# Designing a minibinder against an Emiliania huxleyi methyltransferase domain

The starting design was a 92-residue minibinder that met its target with three helices and their connecting loops. The target was a methyltransferase type 11 domain-containing protein from Emiliania huxleyi, possibly just one domain of it. All structures and binding outcomes here were computed, not measured.

Target: MATSIMASGDVGGEAGKGMAPEEARALYDDWGDGYTTSVESWGYTMPHEIAAALASLADDAPSFSGKILDAGAGDGLSGRELRAAGFKNADITGADLSPKLLEIAASRSVYDQLKQLDLSQRLPFECESFDMVSCVGTLTYLAPSSGVLAEFVRVTKPGGHICYNIRTDHKLAWLETEKAMVANGSWQLLTETEPRPYLPNNPDYADKVLTVISCYRKTV

Starting design: MSREFTPEEEAFMRFMVEEFEAFLRMEIEIRDESGLPITLDMDPDIFIADFLMFKGLPAIPDDDLGRELRRRMREAFRRVVREAERERRRRQ

Predicted structure:
Amino acid sequence: MATSIMASGDVGGEAGKGMAPEEARALYDDWGDGYTTSVESWGYTMPHEIAAALASLADDAPSFSGKILDAGAGDGLSGRELRAAGFKNADITGADLSPKLLEIAASRSVYDQLKQLDLSQRLPFECESFDMVSCVGTLTYLAPSSGVLAEFVRVTKPGGHICYNIRTDHKLAWLETEKAMVANGSWQLLTETEPRPYLPNNPDYADKVLTVISCYRKTV
Amino acid sequence: MSREFTPEEEAFMRFMVEEFEAFLRMEIEIRDESGLPITLDMDPDIFIADFLMFKGLPAIPDDDLGRELRRRMREAFRRVVREAERERRRRQ
């Protein structure tokens, strides 16, 4: 019962007016479902679909031994799906801002490296380090002016691939940057999906929030 | 009609609403910079779900506490977004 969870008799005590962040998080975790379980029940397929898109761009994903950057790895669902799509021999680096989410990602044992970093800043990788870049469910938290797409291109090898999704309610803001990078020869659009539900079984999102998957190749 | 909530529950809801407001202000800045401002006619429940995903939190349970928390977050959405619309007008 919600009352017994919150009404622990112990009471928020004296701190009822200024609850500590870690206390609030603990109460929420006890009260609610786990994050991964919730997104799975909501029909979150973006990790799977982007991994499948990258696998289709490899000649043979099981024999692919190149480097993949999972930019915005979060709790590691996207890394899990990369391995499941057949990238069993790839060198996968996961990157995220949240050390707590990276701790969960580490527990999945699907990454060769995990790095804490801010995608709105210059990435701590050399130019042309990765054969593929994946960015799942993350660009929502960035403005195009962050330069993140140019950084994805910078760290990708010539002829390498960059795949990500953008929600349709944000896509217009990204279109000018994406097209400018085509026009200046930075990359070429390979595929772009029709809009599709982001979380079809989440009652708040339902058919209202849609997303598009785009795959690019860095110009040789 | 909602039940009365304990002081701990009230503090918890206040903390959660304040965190949601901080998230909204960050999102407003990003969207204003992107030319896609958040407006009052948008569905606040989408932004509540976005907040939970951003924090790595599960869905708000559908019980008395959860319904009240969501009601307060919807009110916070309207308040914060209305403030942002006023600020945009002041900037011409």

Binder helix 1 set F12 among target M19, A24, L27, Y28 and W31, and I30 against target Y141, L142 and A143. In helix 2, binder D50 formed a salt bridge with target R167 and a hydrogen bond with target Y205. The following loop and helix 3 gathered around target W31.

Each design was made from the template, meaning the best design so far, and compared with it. Mutations always refer to the binder.

## 1. R3L, E9A, P61R

With R3L, E9A and P61R, the binder's predicted hold on the target was essentially unchanged. Positions 3 and 9 made no stable contact before or after. In the loop, R61 lay against target W31 as the proline had, and added a hydrogen bond to its backbone without evident benefit.

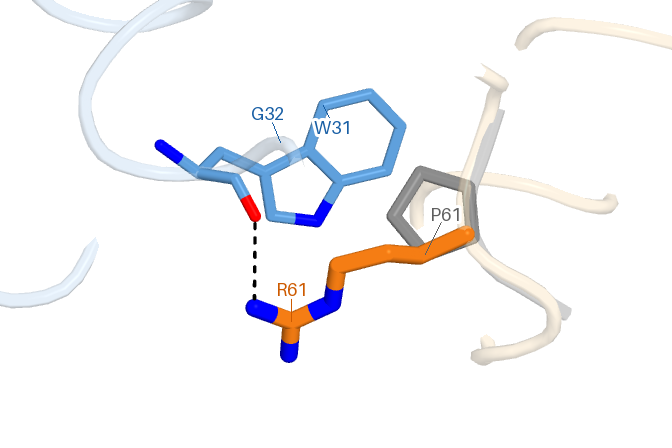
P61R beside target W31 and G32, with the old side chain gray, the new one orange and target residues blue. In every panel, a dashed line is a polar contact in that particular model; the discussion ignores those that don't recur across predictions.

## 2. P58G

P58G, placed in the template, seemed inconsequential for predicted binding. The loop proline had rested on target Y28, G32 and G34. Glycine gave up that packing, its backbone hydrogen bond moved from target Y28 to W31, and the binder shifted. The gains and losses may have cancelled.

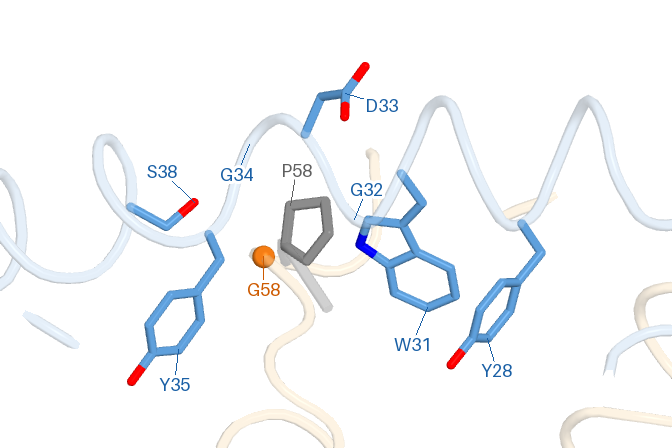
P58G with target Y28, W31, G32 and G34.

## 3. E8N, E33Q, S34V

I'd call E8N, E33Q and S34V a losing set for predicted binding. In helix 1, N8 removed a negative charge near target E23, and V34 settled against target P144 and A173. However, Q33 lost the glutamate's contact with target A143 and hydrogen bond to S145, and binder K55 lost its backbone bond to target R25. Those losses may have outweighed the gains.

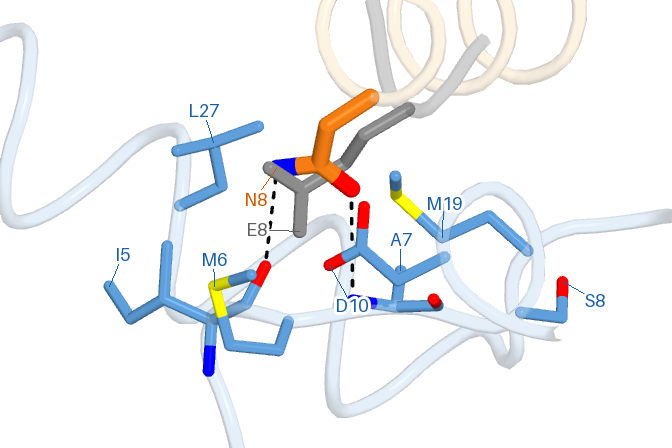
E8N with target I5, M19 and L27.

## 4. R14A

Were the binder to take on R14A, no real change in binding would be expected. This helix 1 arginine only grazed target K17, so shortening it probably sacrificed little.

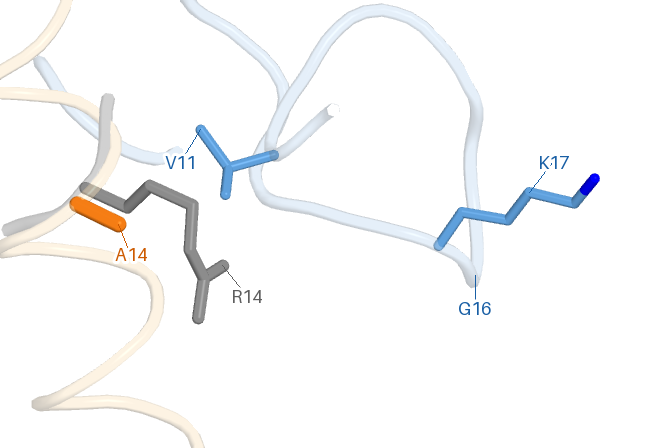
R14A with target V11, G16 and K17.

## 5. E8K, I30F, L36T

The set E8K, I30F and L36T matched the template in predicted binding. Binder K8 stayed on target L27 without the like-charge pairing with E23, and binder T36 kept the leucine's partners, target H170 and A173. Binder F30 held target Y141 and L142 but lost A143. Relieving the charge brought no net gain in this combination.

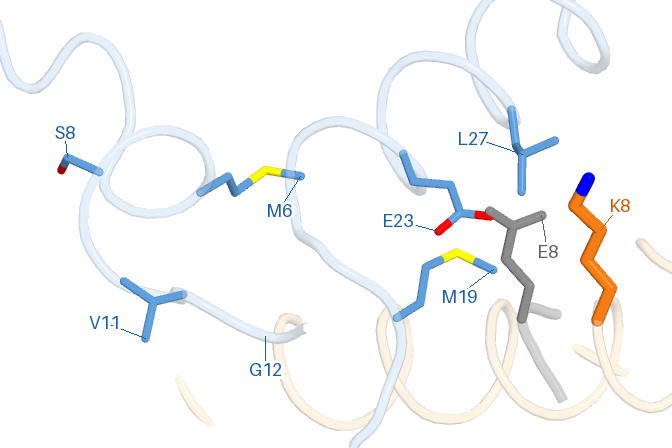
E8K with target M19, E23 and L27.

## 6. F12A, E33K, P61T

With F12A, E33K and P61T, the binder's modelled grip loosened. Alanine could not fill the hydrophobic patch that binder F12 had occupied around target L27, Y28 and W31. Binder K33 lost the hydrogen bond to target S145, binder T61 let go of target W31, and the pose moved. The missing aromatic ring was a plausible cause, though it was not tested alone.

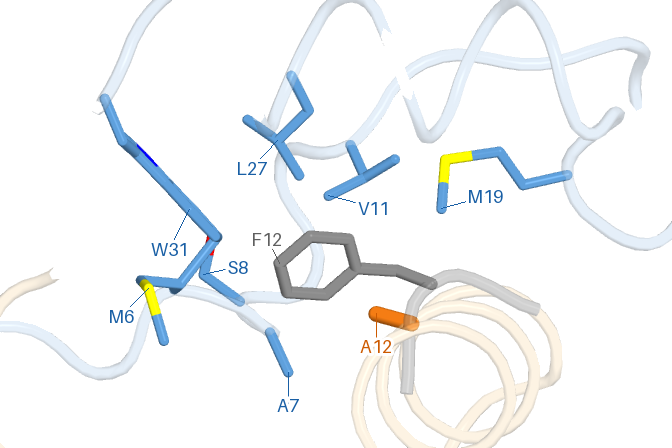
F12A with target V11, M19, L27 and W31.

## 7. A22K, A49I, P58G

Together, A22K, A49I and P58G appeared favorable to predicted binding, and this design became the template. In helix 2, A49 had touched only target Y205, whereas the larger isoleucine also reached W42 and D204. Binder G58 bonded backbone to backbone with target W31 as the pose shifted, while binder K22 made no lasting contact. Since P58G alone had been neutral, fuller packing at position 49 probably contributed, perhaps helped by the more flexible loop.

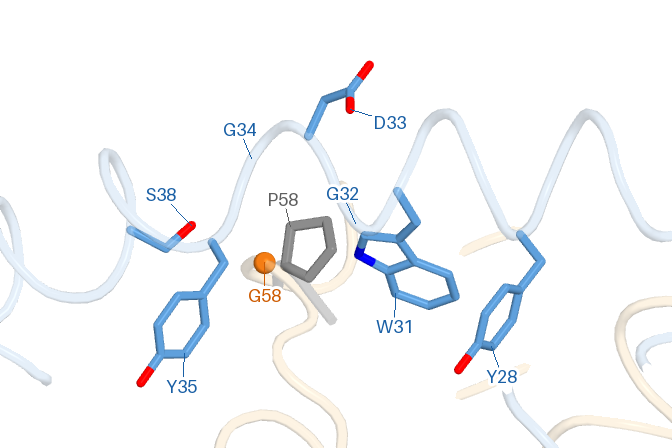
P58G with target Y28, W31, G34 and S38.

## 8. K22L, E29R, I30N

I'd call K22L, E29R and I30N neutral for predicted binding. Binder L22 found target A15, and binder R29 stayed off the interface. At position 30, asparagine lost target I5, kept L142 and A143, and hydrogen-bonded to the backbone of Y141. That bond may have offset the loss of a hydrophobic side chain.

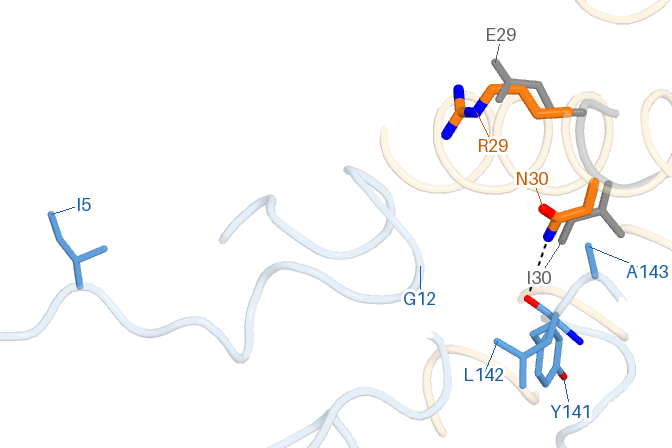
I30N and E29R with target I5, Y141, L142 and A143.

## 9. E27M

Taking on E27M was predicted to improve binding, and the mutation was carried forward. The helix 1 glutamate had only skimmed target T140 and H170, while methionine packed against T140 and Y141. A flexible nonpolar chain probably suited the tyrosine ring better than a charge, which is costly to remove from water. The gain came even though binder R31 lost a salt bridge to target D169.

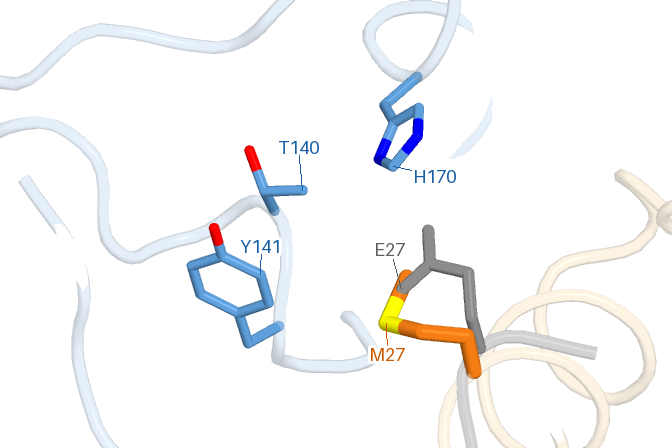
E27M with target T140, Y141 and H170.

## 10. G56Q

Set against the template, G56Q came out level in predicted binding. The loop glycine had made little contact, whereas glutamine reached target Y35, G74 and L101 and hydrogen-bonded to the backbone of D75. The contacts did not explain why this brought no gain.

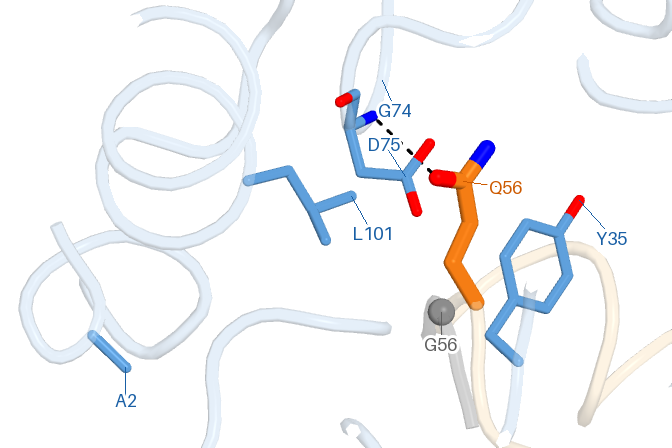
G56Q with target Y35, G74, D75 and L101.

## 11. L36A, F54Q, K55A

With L36A, F54Q and K55A, the predicted hold weakened. Binder A36 largely lost the leucine's packing against target H170 and A173. Binder Q54 kept target Y141 but lost T3 and I5, including a backbone hydrogen bond to T3. Binder K55 had had little contact to lose, so removing the two large hydrophobic side chains was the likelier cause.

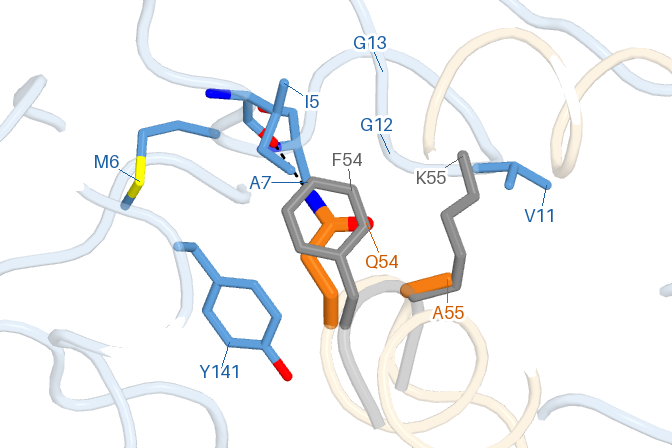
F54Q and K55A with target I5, G12 and Y141.

## 12. M27R, L52Y, G58A

In the template, M27R, L52Y and G58A seemed unfavorable to computed binding. Binder R27 hydrogen-bonded to target T140 and H170, but gave up packing on Y141 and brought a positive charge close to R167. Binder Y52 and A58 both stayed on target W31, although binder A59 lost its backbone bond to it. Either the new charge or the altered loop could have been responsible.

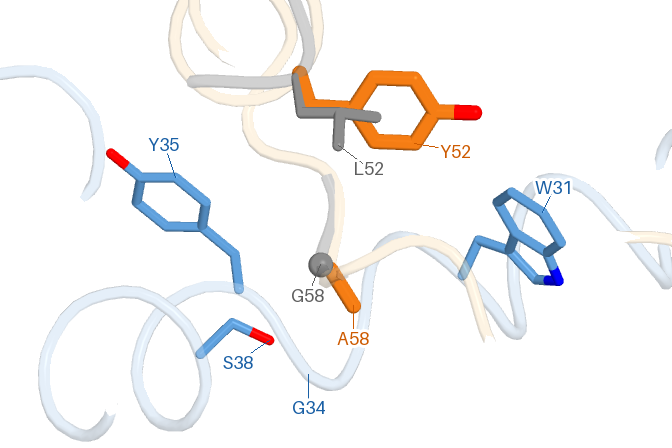
G58A and L52Y with target W31, G34, Y35 and S38.

## 13. F12I, D50W, L52Q

I'd call F12I, D50W and L52Q a heavy loss for predicted binding. The binder could not be placed reliably, so only the old contacts offered clues. Binder D50 had bonded to target Y141, R167 and Y205, and a bulky, neutral tryptophan could not reproduce its salt bridge. Binder F12 and L52 had both leaned on target W31, so two parts of the interface may have been disrupted at once.

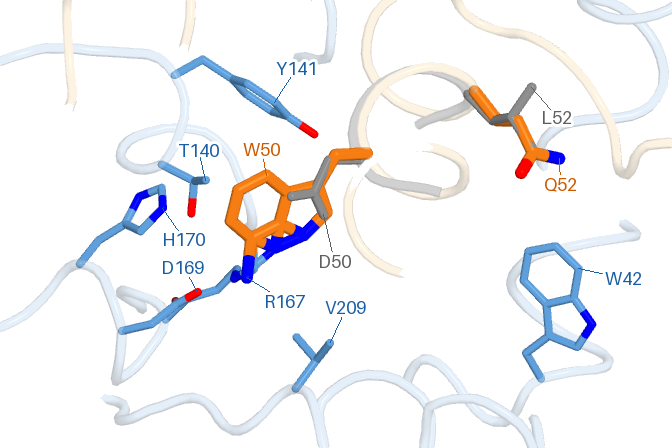
D50W and L52Q with target W42, Y141 and R167.

## 14. L36I, I49A, G58P

Were the binder to adopt L36I, I49A and G58P, weaker binding would be expected. Binder I36 kept the same partners, but A49 no longer reached target W42 or N202. Proline, which has no backbone amide hydrogen, lost the bonding from position 58 to target W31. This reversed two mutations from design 7 and supported their value as a pair.

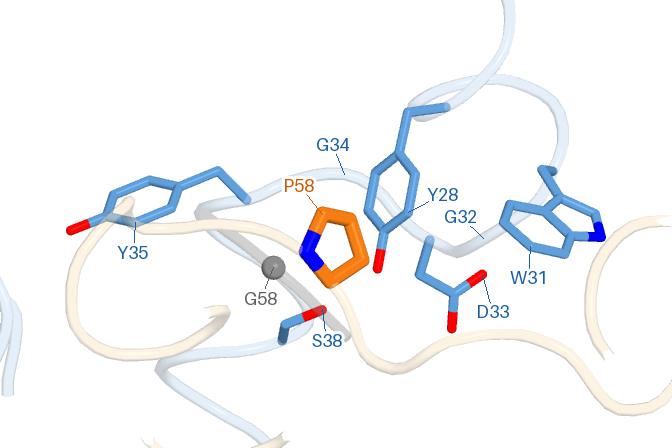
G58P with target W31, G32 and G34.

## 15. E8L, M27F, F54L

The combination E8L, M27F and F54L stood about even with the template in modelled binding. Binder L8 lay against target M19, E23 and L27, while binder L54 kept only target Y141. Binder F27 covered target T140, Y141 and H170, consistent with that site accepting more than one hydrophobic shape.

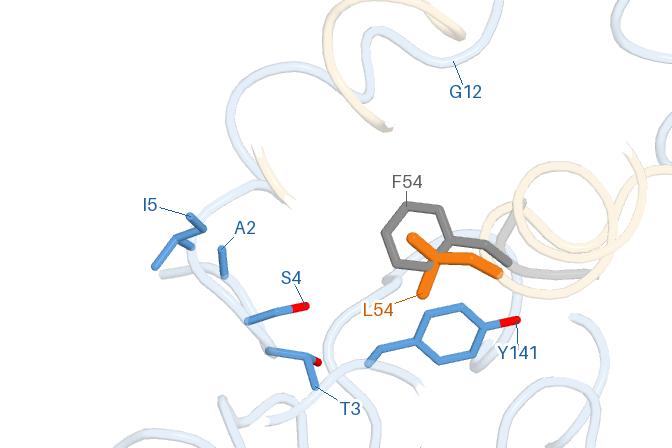
F54L with target T3, I5 and Y141.

## 16. M27Q, I49W, R70N

With M27Q, I49W and R70N, the predicted hold loosened sharply. Binder Q27 exchanged nonpolar packing for a hydrogen bond to the backbone of target T140, and N70 in helix 3 lost the salt bridge to target D204. Binder W49 kept the isoleucine's partners and added target D204, but binder I46 came away from target Y205, which might reflect crowding. No single mutation could be blamed.

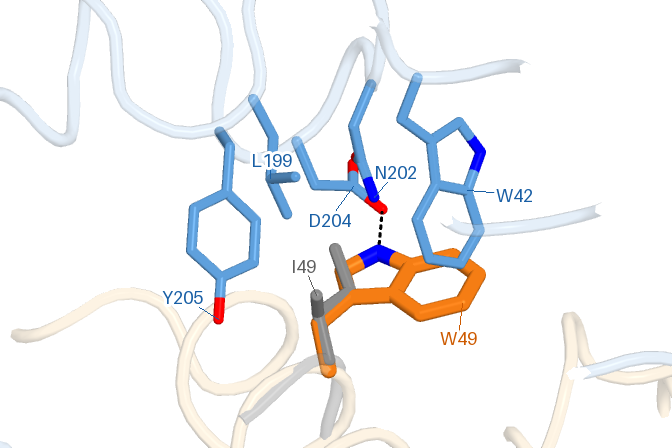
I49W with target W42, N202, D204 and Y205.

## 17. E9K, K22R, K55F

E9K, K22R and K55F appeared to favor predicted binding, and all three were kept. Neither K9 nor R22 made stable contact with the target. At the end of helix 2, where lysine had only brushed the surface, F55 packed against target M6 and made a backbone hydrogen bond to target R25. The pose shifted, bringing binder F12 onto target M19 and binder F15 onto target A24. Pairing an aromatic ring with methionine was a plausible source of the gain, but K55F was not isolated.

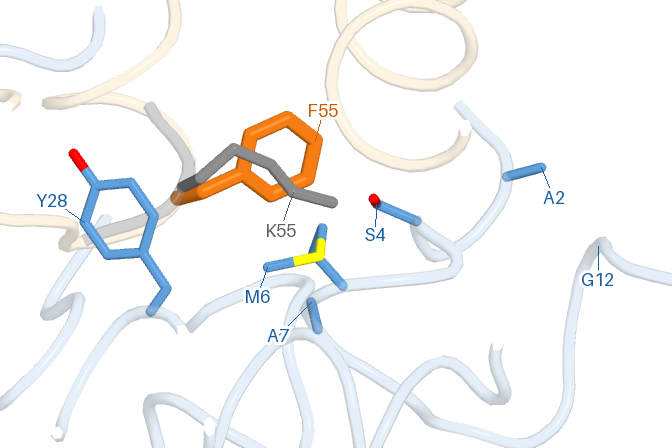
K55F with target M6, G12 and Y28.

## 18. I46L

I'd call I46L neutral for predicted binding, and the template stayed as it was. The similarly sized leucine in helix 2 kept target Y205 and V209, and its added backbone hydrogen bond to Y205 made no evident difference.

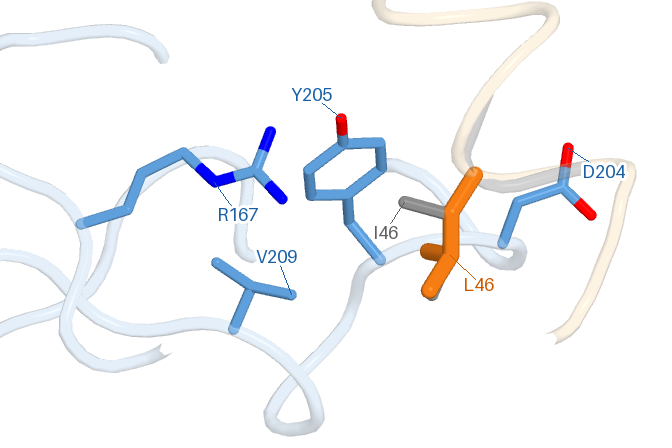
I46L with target Y205 and V209.

## The best design

Design 17 was the best overall, with a confidently modelled interface and far better predicted binding than the start. It carried E9K, A22R, E27M, A49I, K55F and P58G.

Final sequence: MSREFTPEKEAFMRFMVEEFERFLRMMIEIRDESGLPITLDMDPDIFIIDFLMFFGLGAIPDDDLGRELRRRMREAFRRVVREAERERRRRQ

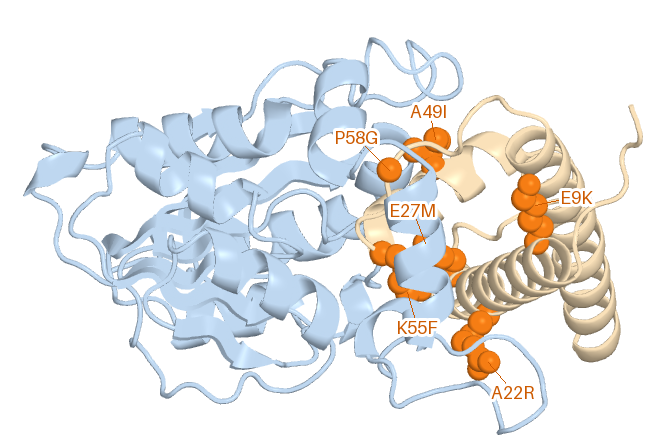
The final complex, with the target pale blue, the binder pale orange and side chains that differ from the start as orange spheres.

## What this target wants from a binder

The predictions favored hydrophobic packing around the target's aromatic residues: binder F12 against target Y28 and W31, methionine or phenylalanine at binder position 27 against target Y141, and isoleucine at binder position 49 against target W42 and Y205. They also favored designs with phenylalanine at 55, sizeable nonpolar residues at 36 and 54, and glycine at 58 alongside I49. Among polar contacts, the best design kept binder D50 paired with target R167 and Y205, and binder E33 with target S145.

The changes to avoid all came in combinations, so each remained a suspect only. They included shrinking binder F12, replacing D50, E33 or R70, putting arginine or glutamine at 27, and putting alanine or tryptophan at 49. Extra hydrogen bonds at binder positions 30, 46, 56 and 61 came with no predicted gain, nor did any design that mutated away the negative charge at position 8 improve on its template.